# Reshaping a nanobody against a MaoC family dehydratase

Our target is a bacterial MaoC family dehydratase.

Target sequence: MGTYEDGLKMIGAKSEVRFSESEINWPMIKYYCALVEDANPSYWDGDFARERWGSIIAPPGMLQVWMSRIQWKPGGITPAASLADSIPLPGDTLINVSTEAEFLRPMRIGDQLNVVDEIAAISPEKTTRLGTGHFVTTVATYRNQRGEVVARNTNQLFRFTKNQPSSDGAAGKEA

Starting nanobody, numbered sequentially like the target: QVQLQESGGGLVQAGGSLRLSCAASGNTSSTYLMGWYRQAPGKEREFVAAIIYNGRTYYADSVKGRFTISRDNAKNTVYLQMNSLKPEDTAVYYCASQSYDYWGQGTQVTVSS

Every structure and binding effect here comes from prediction, not from a laboratory experiment.

## Trial 1: Y to G at position 53, R to E at position 56

Relative to the starting design, these CDR2 replacements greatly weaken the predicted association. The binder's Y53 rests against target F19, and its R56 forms a salt bridge with target E23. Glycine removes the ring and glutamate puts like charges together. Either could explain why the variant has no reliable pose.

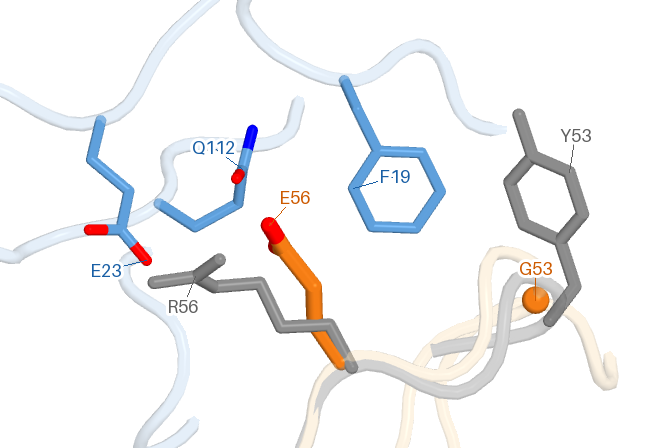
Positions 53 (Y to G) and 56 (R to E) on the earlier pose, with old side chains gray, new ones orange, and target F19, E23 and Q112 blue. Here and below, any dashes link polar atoms that lie close in one sampled model; some don't hold up in repeat predictions, and the text doesn't count them.

## Trial 2: S to R at position 30

For this CDR1 replacement, we compute tighter binding. Serine makes no lasting contact, whereas arginine hydrogen-bonds to the backbone of target K14. Its reach plausibly supplies a new anchor, although the binder's Y32 stops packing against target E16. This becomes our working design.

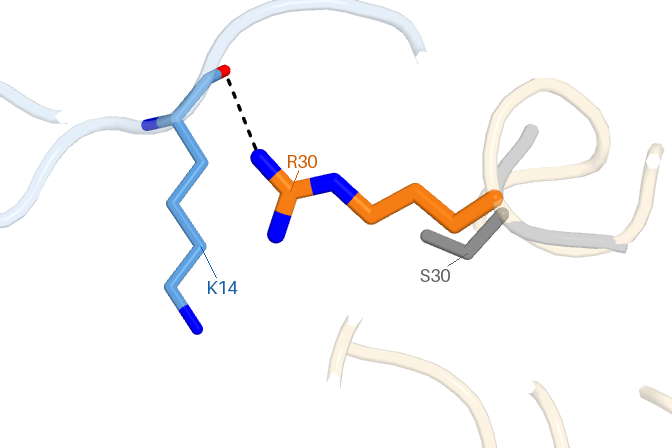
S to R at position 30, with target K14.

## Trial 3: R to G at position 30

Put simply, glycine here is predicted to make the binder stick far less tightly. It gives up the side chain that reaches target K14, and the pose becomes uncertain. Serine managed without that bond, so added loop flexibility may also contribute. We keep R30.

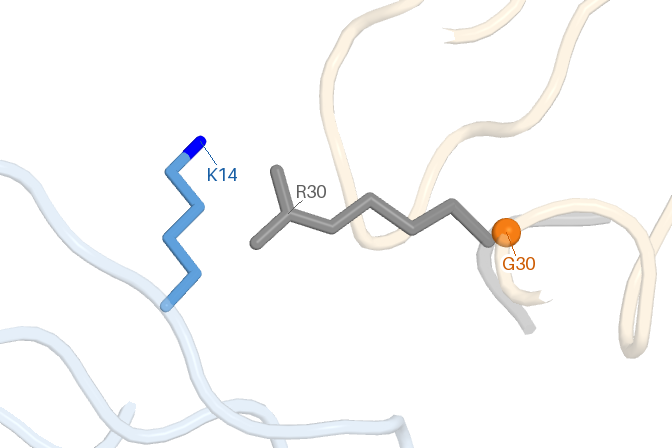
R to G at position 30, with target K14.

## Trial 4: Y to H at position 58

With histidine at this CDR2 position, the binder is expected to bind much worse. Tyrosine hydrogen-bonds to target E23 and lies against target Q112 and Q145. The histidine variant has no dependable placement, perhaps because a smaller, more polar ring covers those glutamines poorly.

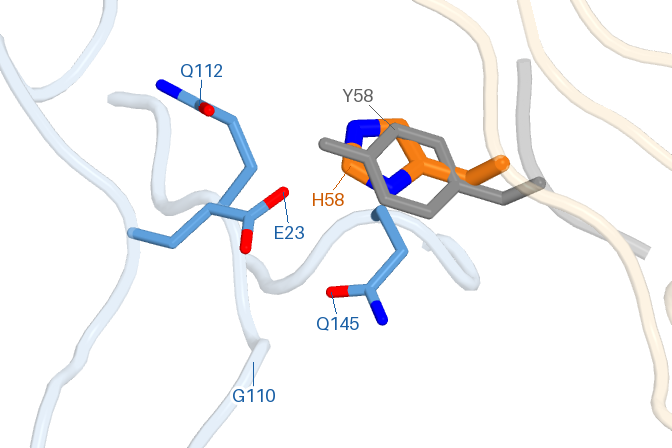
Y to H at position 58, with target E23, Q112 and Q145.

## Trial 5: Q to R at position 98, S to F at position 99

Introduce this CDR3 pair and we get a steep decline in predicted binding, with no settled pose. In the working design, Q98 hydrogen-bonds to the backbone of target Q145 and packs against G147. The binder's S99 touches target V17, hydrogen-bonds to N114 and makes a backbone hydrogen bond with R143. Phenylalanine may crowd that polar niche, but arginine could share the blame.

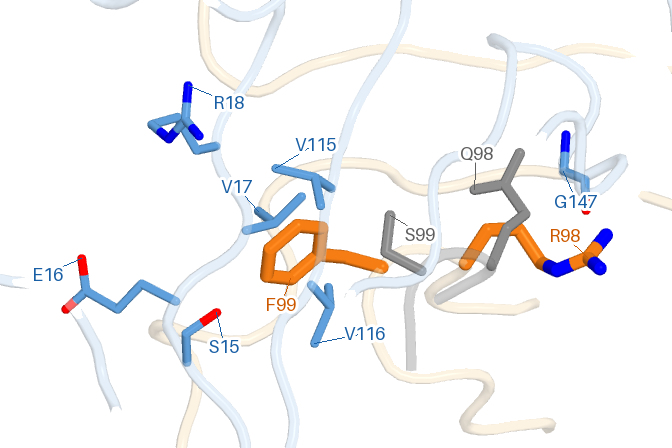
Positions 98 (Q to R) and 99 (S to F) on the earlier pose, with target V17, V116 and G147.

## Trial 6: R to F at position 30, Y to R at position 100

Relative to the working design, these replacements sharply weaken the modelled association, leaving the pose unresolved. Phenylalanine cannot reproduce arginine's hydrogen bond to target K14. In CDR3, Y100 packs against target K14, V17 and V116 and hydrogen-bonds to the backbone of S15 and V17. Arginine there would bring positive charge near a lysine, though we cannot separate the two effects.

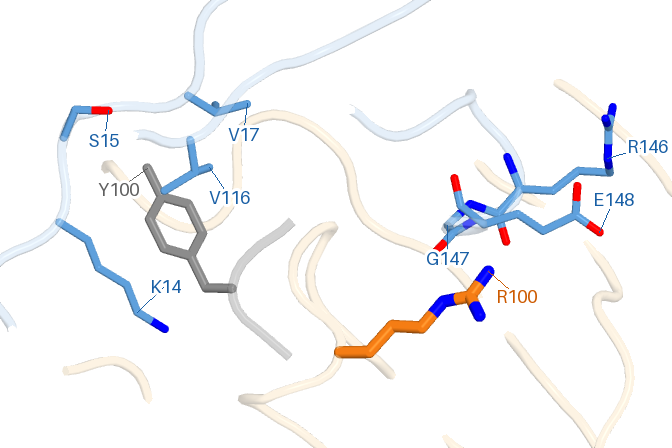
Y to R at position 100 on the earlier pose, with target K14, S15, V17 and V116.

## Trial 7: Q to G at position 98, S to A at position 99

The computed result for this pair is far weaker binding. Glycine removes the glutamine that meets target Q145 and G147, while alanine lacks serine's hydroxyl for bonding to target N114. No convincing pose emerges, so bulk is apparently not the only way to upset this loop.

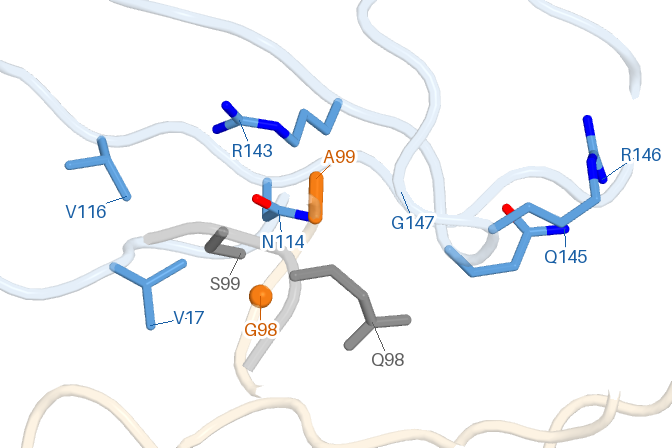
Positions 98 (Q to G) and 99 (S to A) on the earlier pose, with target N114, Q145 and G147.

## Trial 8: L to E at position 33, S to G at position 99

In short, these replacements are predicted to make the binder hold on much less tightly. L33, in CDR1, packs against target F19, a nonpolar partner poorly suited to glutamate. Glycine strips away the side chain beside target V17 and N114. Either change might account for the uncertain placement.

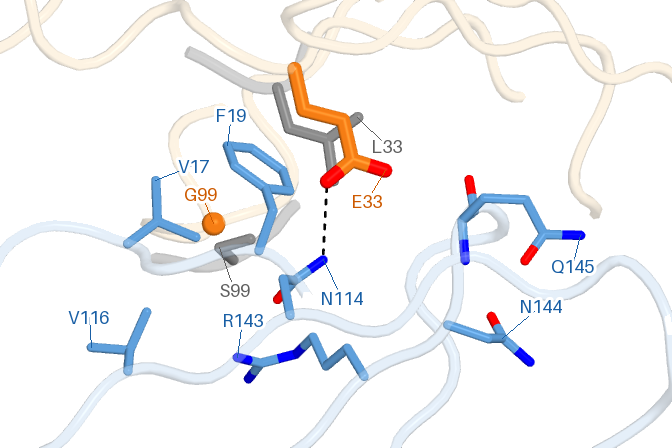
Positions 33 (L to E) and 99 (S to G), with target V17, F19 and N114.

## Trial 9: S to L at position 99

With leucine in place, we expect much worse binding. Here position 99 changes alone, and that is enough to lose a reliable pose. Serine probably suits the space by target V17, N114 and R143 because it is both small and able to hydrogen-bond.

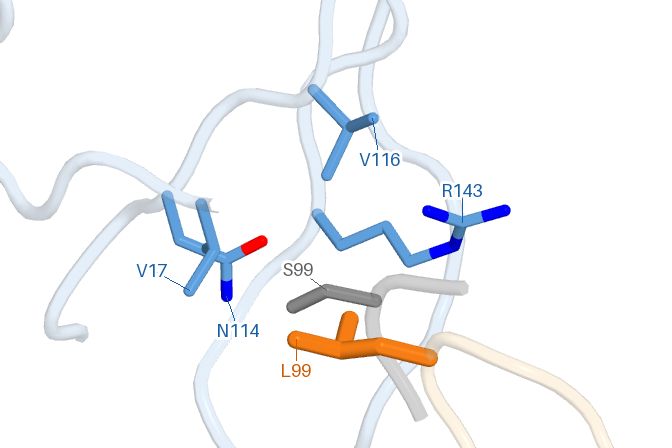
S to L at position 99, with target V17, N114 and R143.

## Trial 10: Y to D at position 100

Bring in aspartate and predicted binding falls steeply, with no clear docking position. Although target K14 offers an opposite charge, this short side chain is unlikely to replace a ring spanning K14, V17 and V116. Broad packing seems to matter more here.

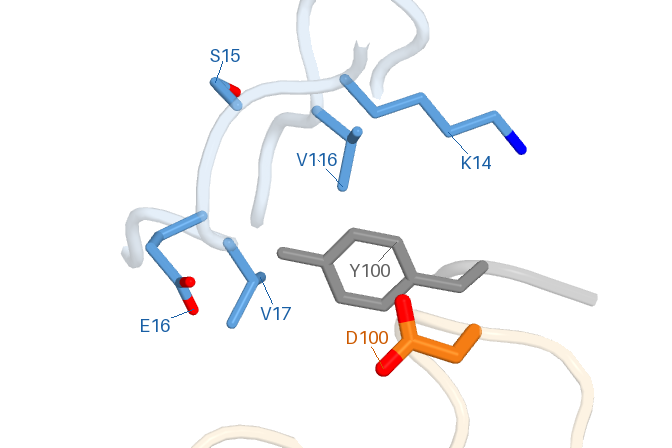
Y to D at position 100, with target K14, V17 and V116.

## Trial 11: Q to E at position 98

Compared with the working design, glutamate greatly weakens the predicted association, and the pose is no longer trustworthy. The shape hardly changes, but a neutral amide becomes a charged group that cannot donate a hydrogen bond. That charge may sit badly against the backbone around target Q145 and G147.

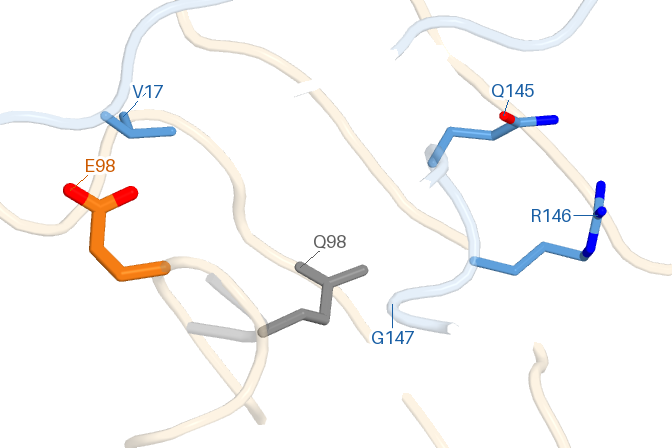
Q to E at position 98 on the earlier pose, with target Q145, R146 and G147.

## Trial 12: Y to L at position 58

For leucine, we compute much weaker binding and no firm pose. It has neither tyrosine's hydroxyl for target E23 nor its flat face for Q112 and Q145. Being hydrophobic does not appear to be enough.

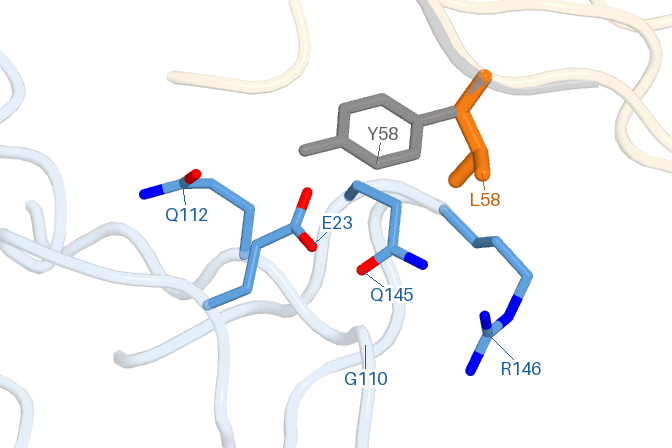
Y to L at position 58 on the earlier pose, with target E23, Q112 and Q145.

## Trial 13: L to I at position 33

Simply put, isoleucine is predicted to make the binder stick less tightly. It still packs against target F19, but the binder's S29 loses its packing against target E16. Branching closer to the backbone may nudge CDR1 out of place. Leucine stays.

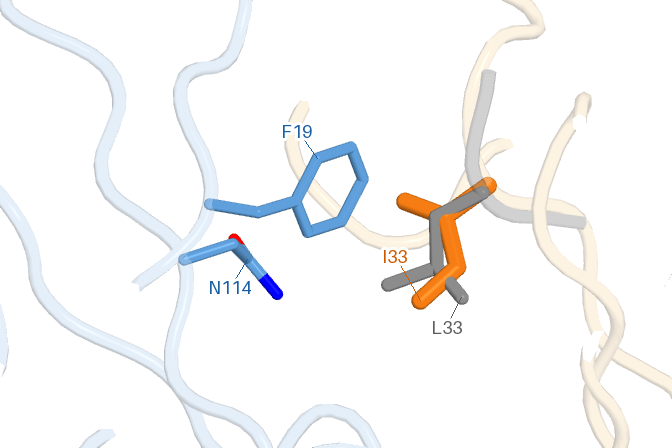
L to I at position 33, with target F19 and N114.

## Trial 14: L to Q at position 33, Y to F at position 58

With both in place, the binder is expected to bind far worse. Q33 keeps the contact with target F19 and adds a hydrogen bond to N114, and the binder's Y53 regains packing against F19. F58 still covers target Q112 and Q145 but loses the bond to E23. Burying a polar amide may be costly, yet these contacts do not clearly explain so large a drop.

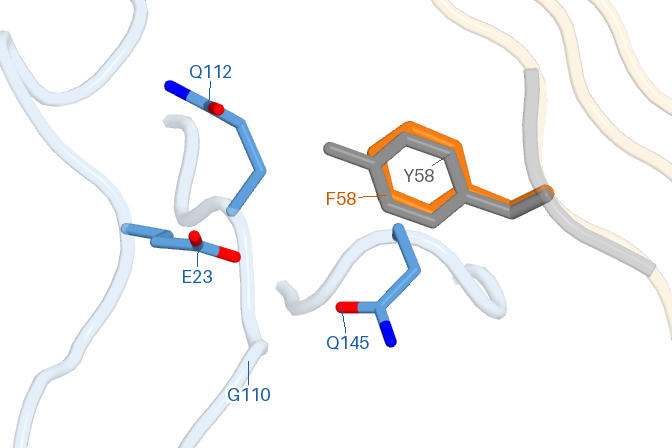
Y to F at position 58, with target E23, Q112 and Q145.

## Trial 15: Y to M at position 58

Introduce methionine and we see a large decline in modelled binding. Its flexible chain replaces the ring that meets target E23, Q112 and Q145, and the pose becomes doubtful. Alongside histidine and leucine, this suggests a preference for a broad, rigid surface.

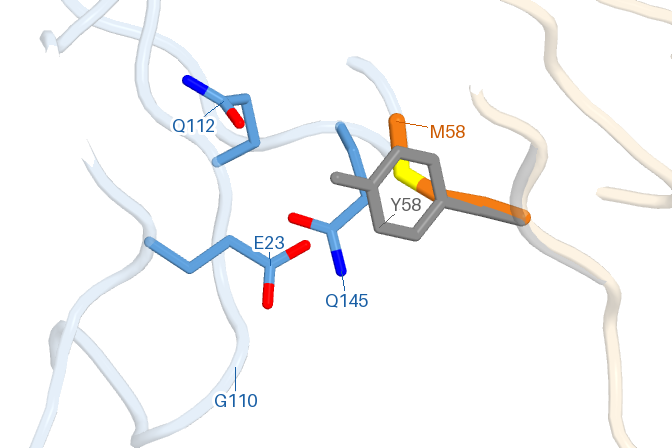
Y to M at position 58 on the earlier pose, with target E23, Q112 and Q145.

## Trial 16: A to S at position 50, S to D at position 99

Relative to the working design, this pair weakens the predicted association severely, leaving no credible pose. A50, in CDR2, only grazes target Q145. Aspartate adds size and charge to serine's niche by target V17 and N114, making it the likelier cause, although neither replacement is tested alone.

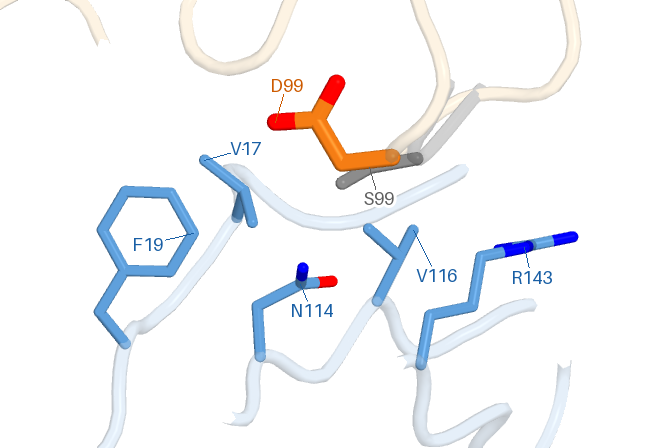
S to D at position 99, with target V17, N114 and R143.

## Trial 17: Y to D at position 32

The computation for this CDR1 replacement gives tighter binding. Aspartate packs against target V17 and F19 just as tyrosine does, so the ring seems dispensable. The binder's S29 trades packing against target E16 for a hydrogen bond, and its R56 gains packing against target E23. The benefit may come from these small adjustments, and we carry D32 into the working design.

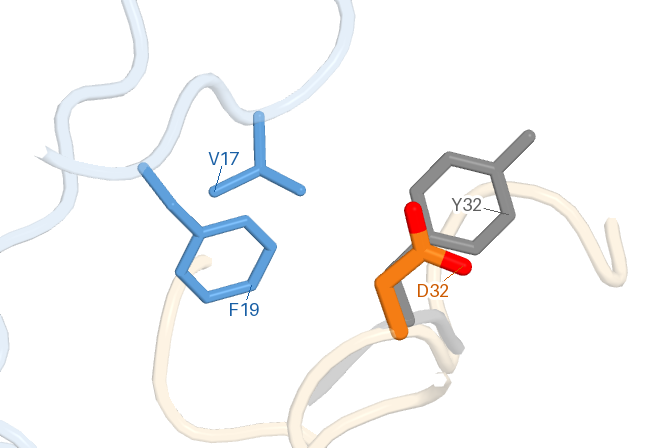
Y to D at position 32, with target V17 and F19.

## Trial 18: Y to W at position 58, Q to I at position 98

Put plainly, this pair is predicted to make the binder stick more tightly. W58 keeps the packing against target Q112 and Q145 without bonding to E23. I98 gives up the hydrogen bond to target Q145 and only brushes the stretch from R143 to G147.

Elsewhere, the binder's L33 gains contact with target Q145 and its Y100 gains a backbone hydrogen bond with K14, while its S29 loses the bond to E16. Tryptophan's broad ring may help, but we cannot credit either replacement alone. We keep both.

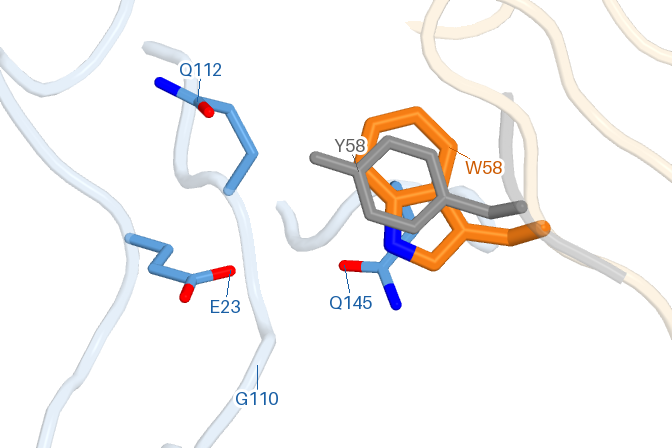
Y to W at position 58, with target E23, Q112 and Q145.

## What this target wants

The best design combines R30, D32, W58 and I98. It has a confidently modelled interface and is predicted to bind far better than the starting nanobody.

Final sequence: QVQLQESGGGLVQAGGSLRLSCAASGNTSRTDLMGWYRQAPGKEREFVAAIIYNGRTWYADSVKGRFTISRDNAKNTVYLQMNSLKPEDTAVYYCASISYDYWGQGTQVTVSS

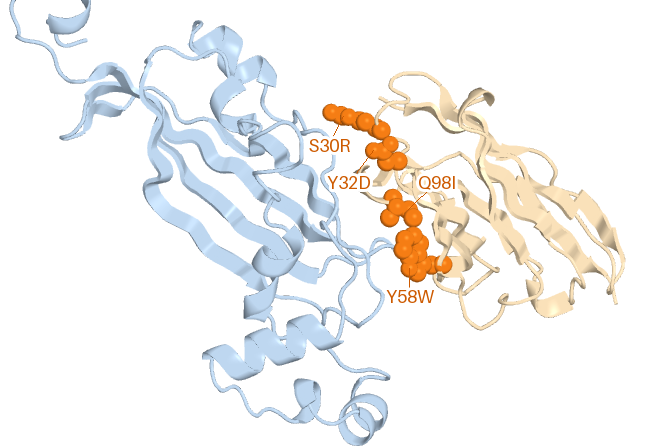
The whole final complex, with the target pale blue, the binder pale orange, and side chains that differ from the start as orange spheres.

In CDR3, the predictions favor a small, polar serine at position 99 for the target's strand residues N114 and R143, and tyrosine at 100 across target K14, V17 and V116. Position 98 accepts isoleucine, at least alongside W58.

In CDR1, they favor arginine at 30 reaching the target's K14 backbone, aspartate over tyrosine at 32, and leucine at 33 against target F19. In CDR2, they favor a large aromatic ring at 58 over target Q112 and Q145.

The best design also retains I52 and Y53 against target F19, R56 paired with target E23, and framework Y37 and F47 at target R146. None of these is tested alone.

The predictions argue against glycine at binder position 30, isoleucine at 33, histidine, leucine or methionine at 58, glutamate at 98, and aspartate at 100. They also discourage replacing S99, since every variant that does so is expected to bind far worse.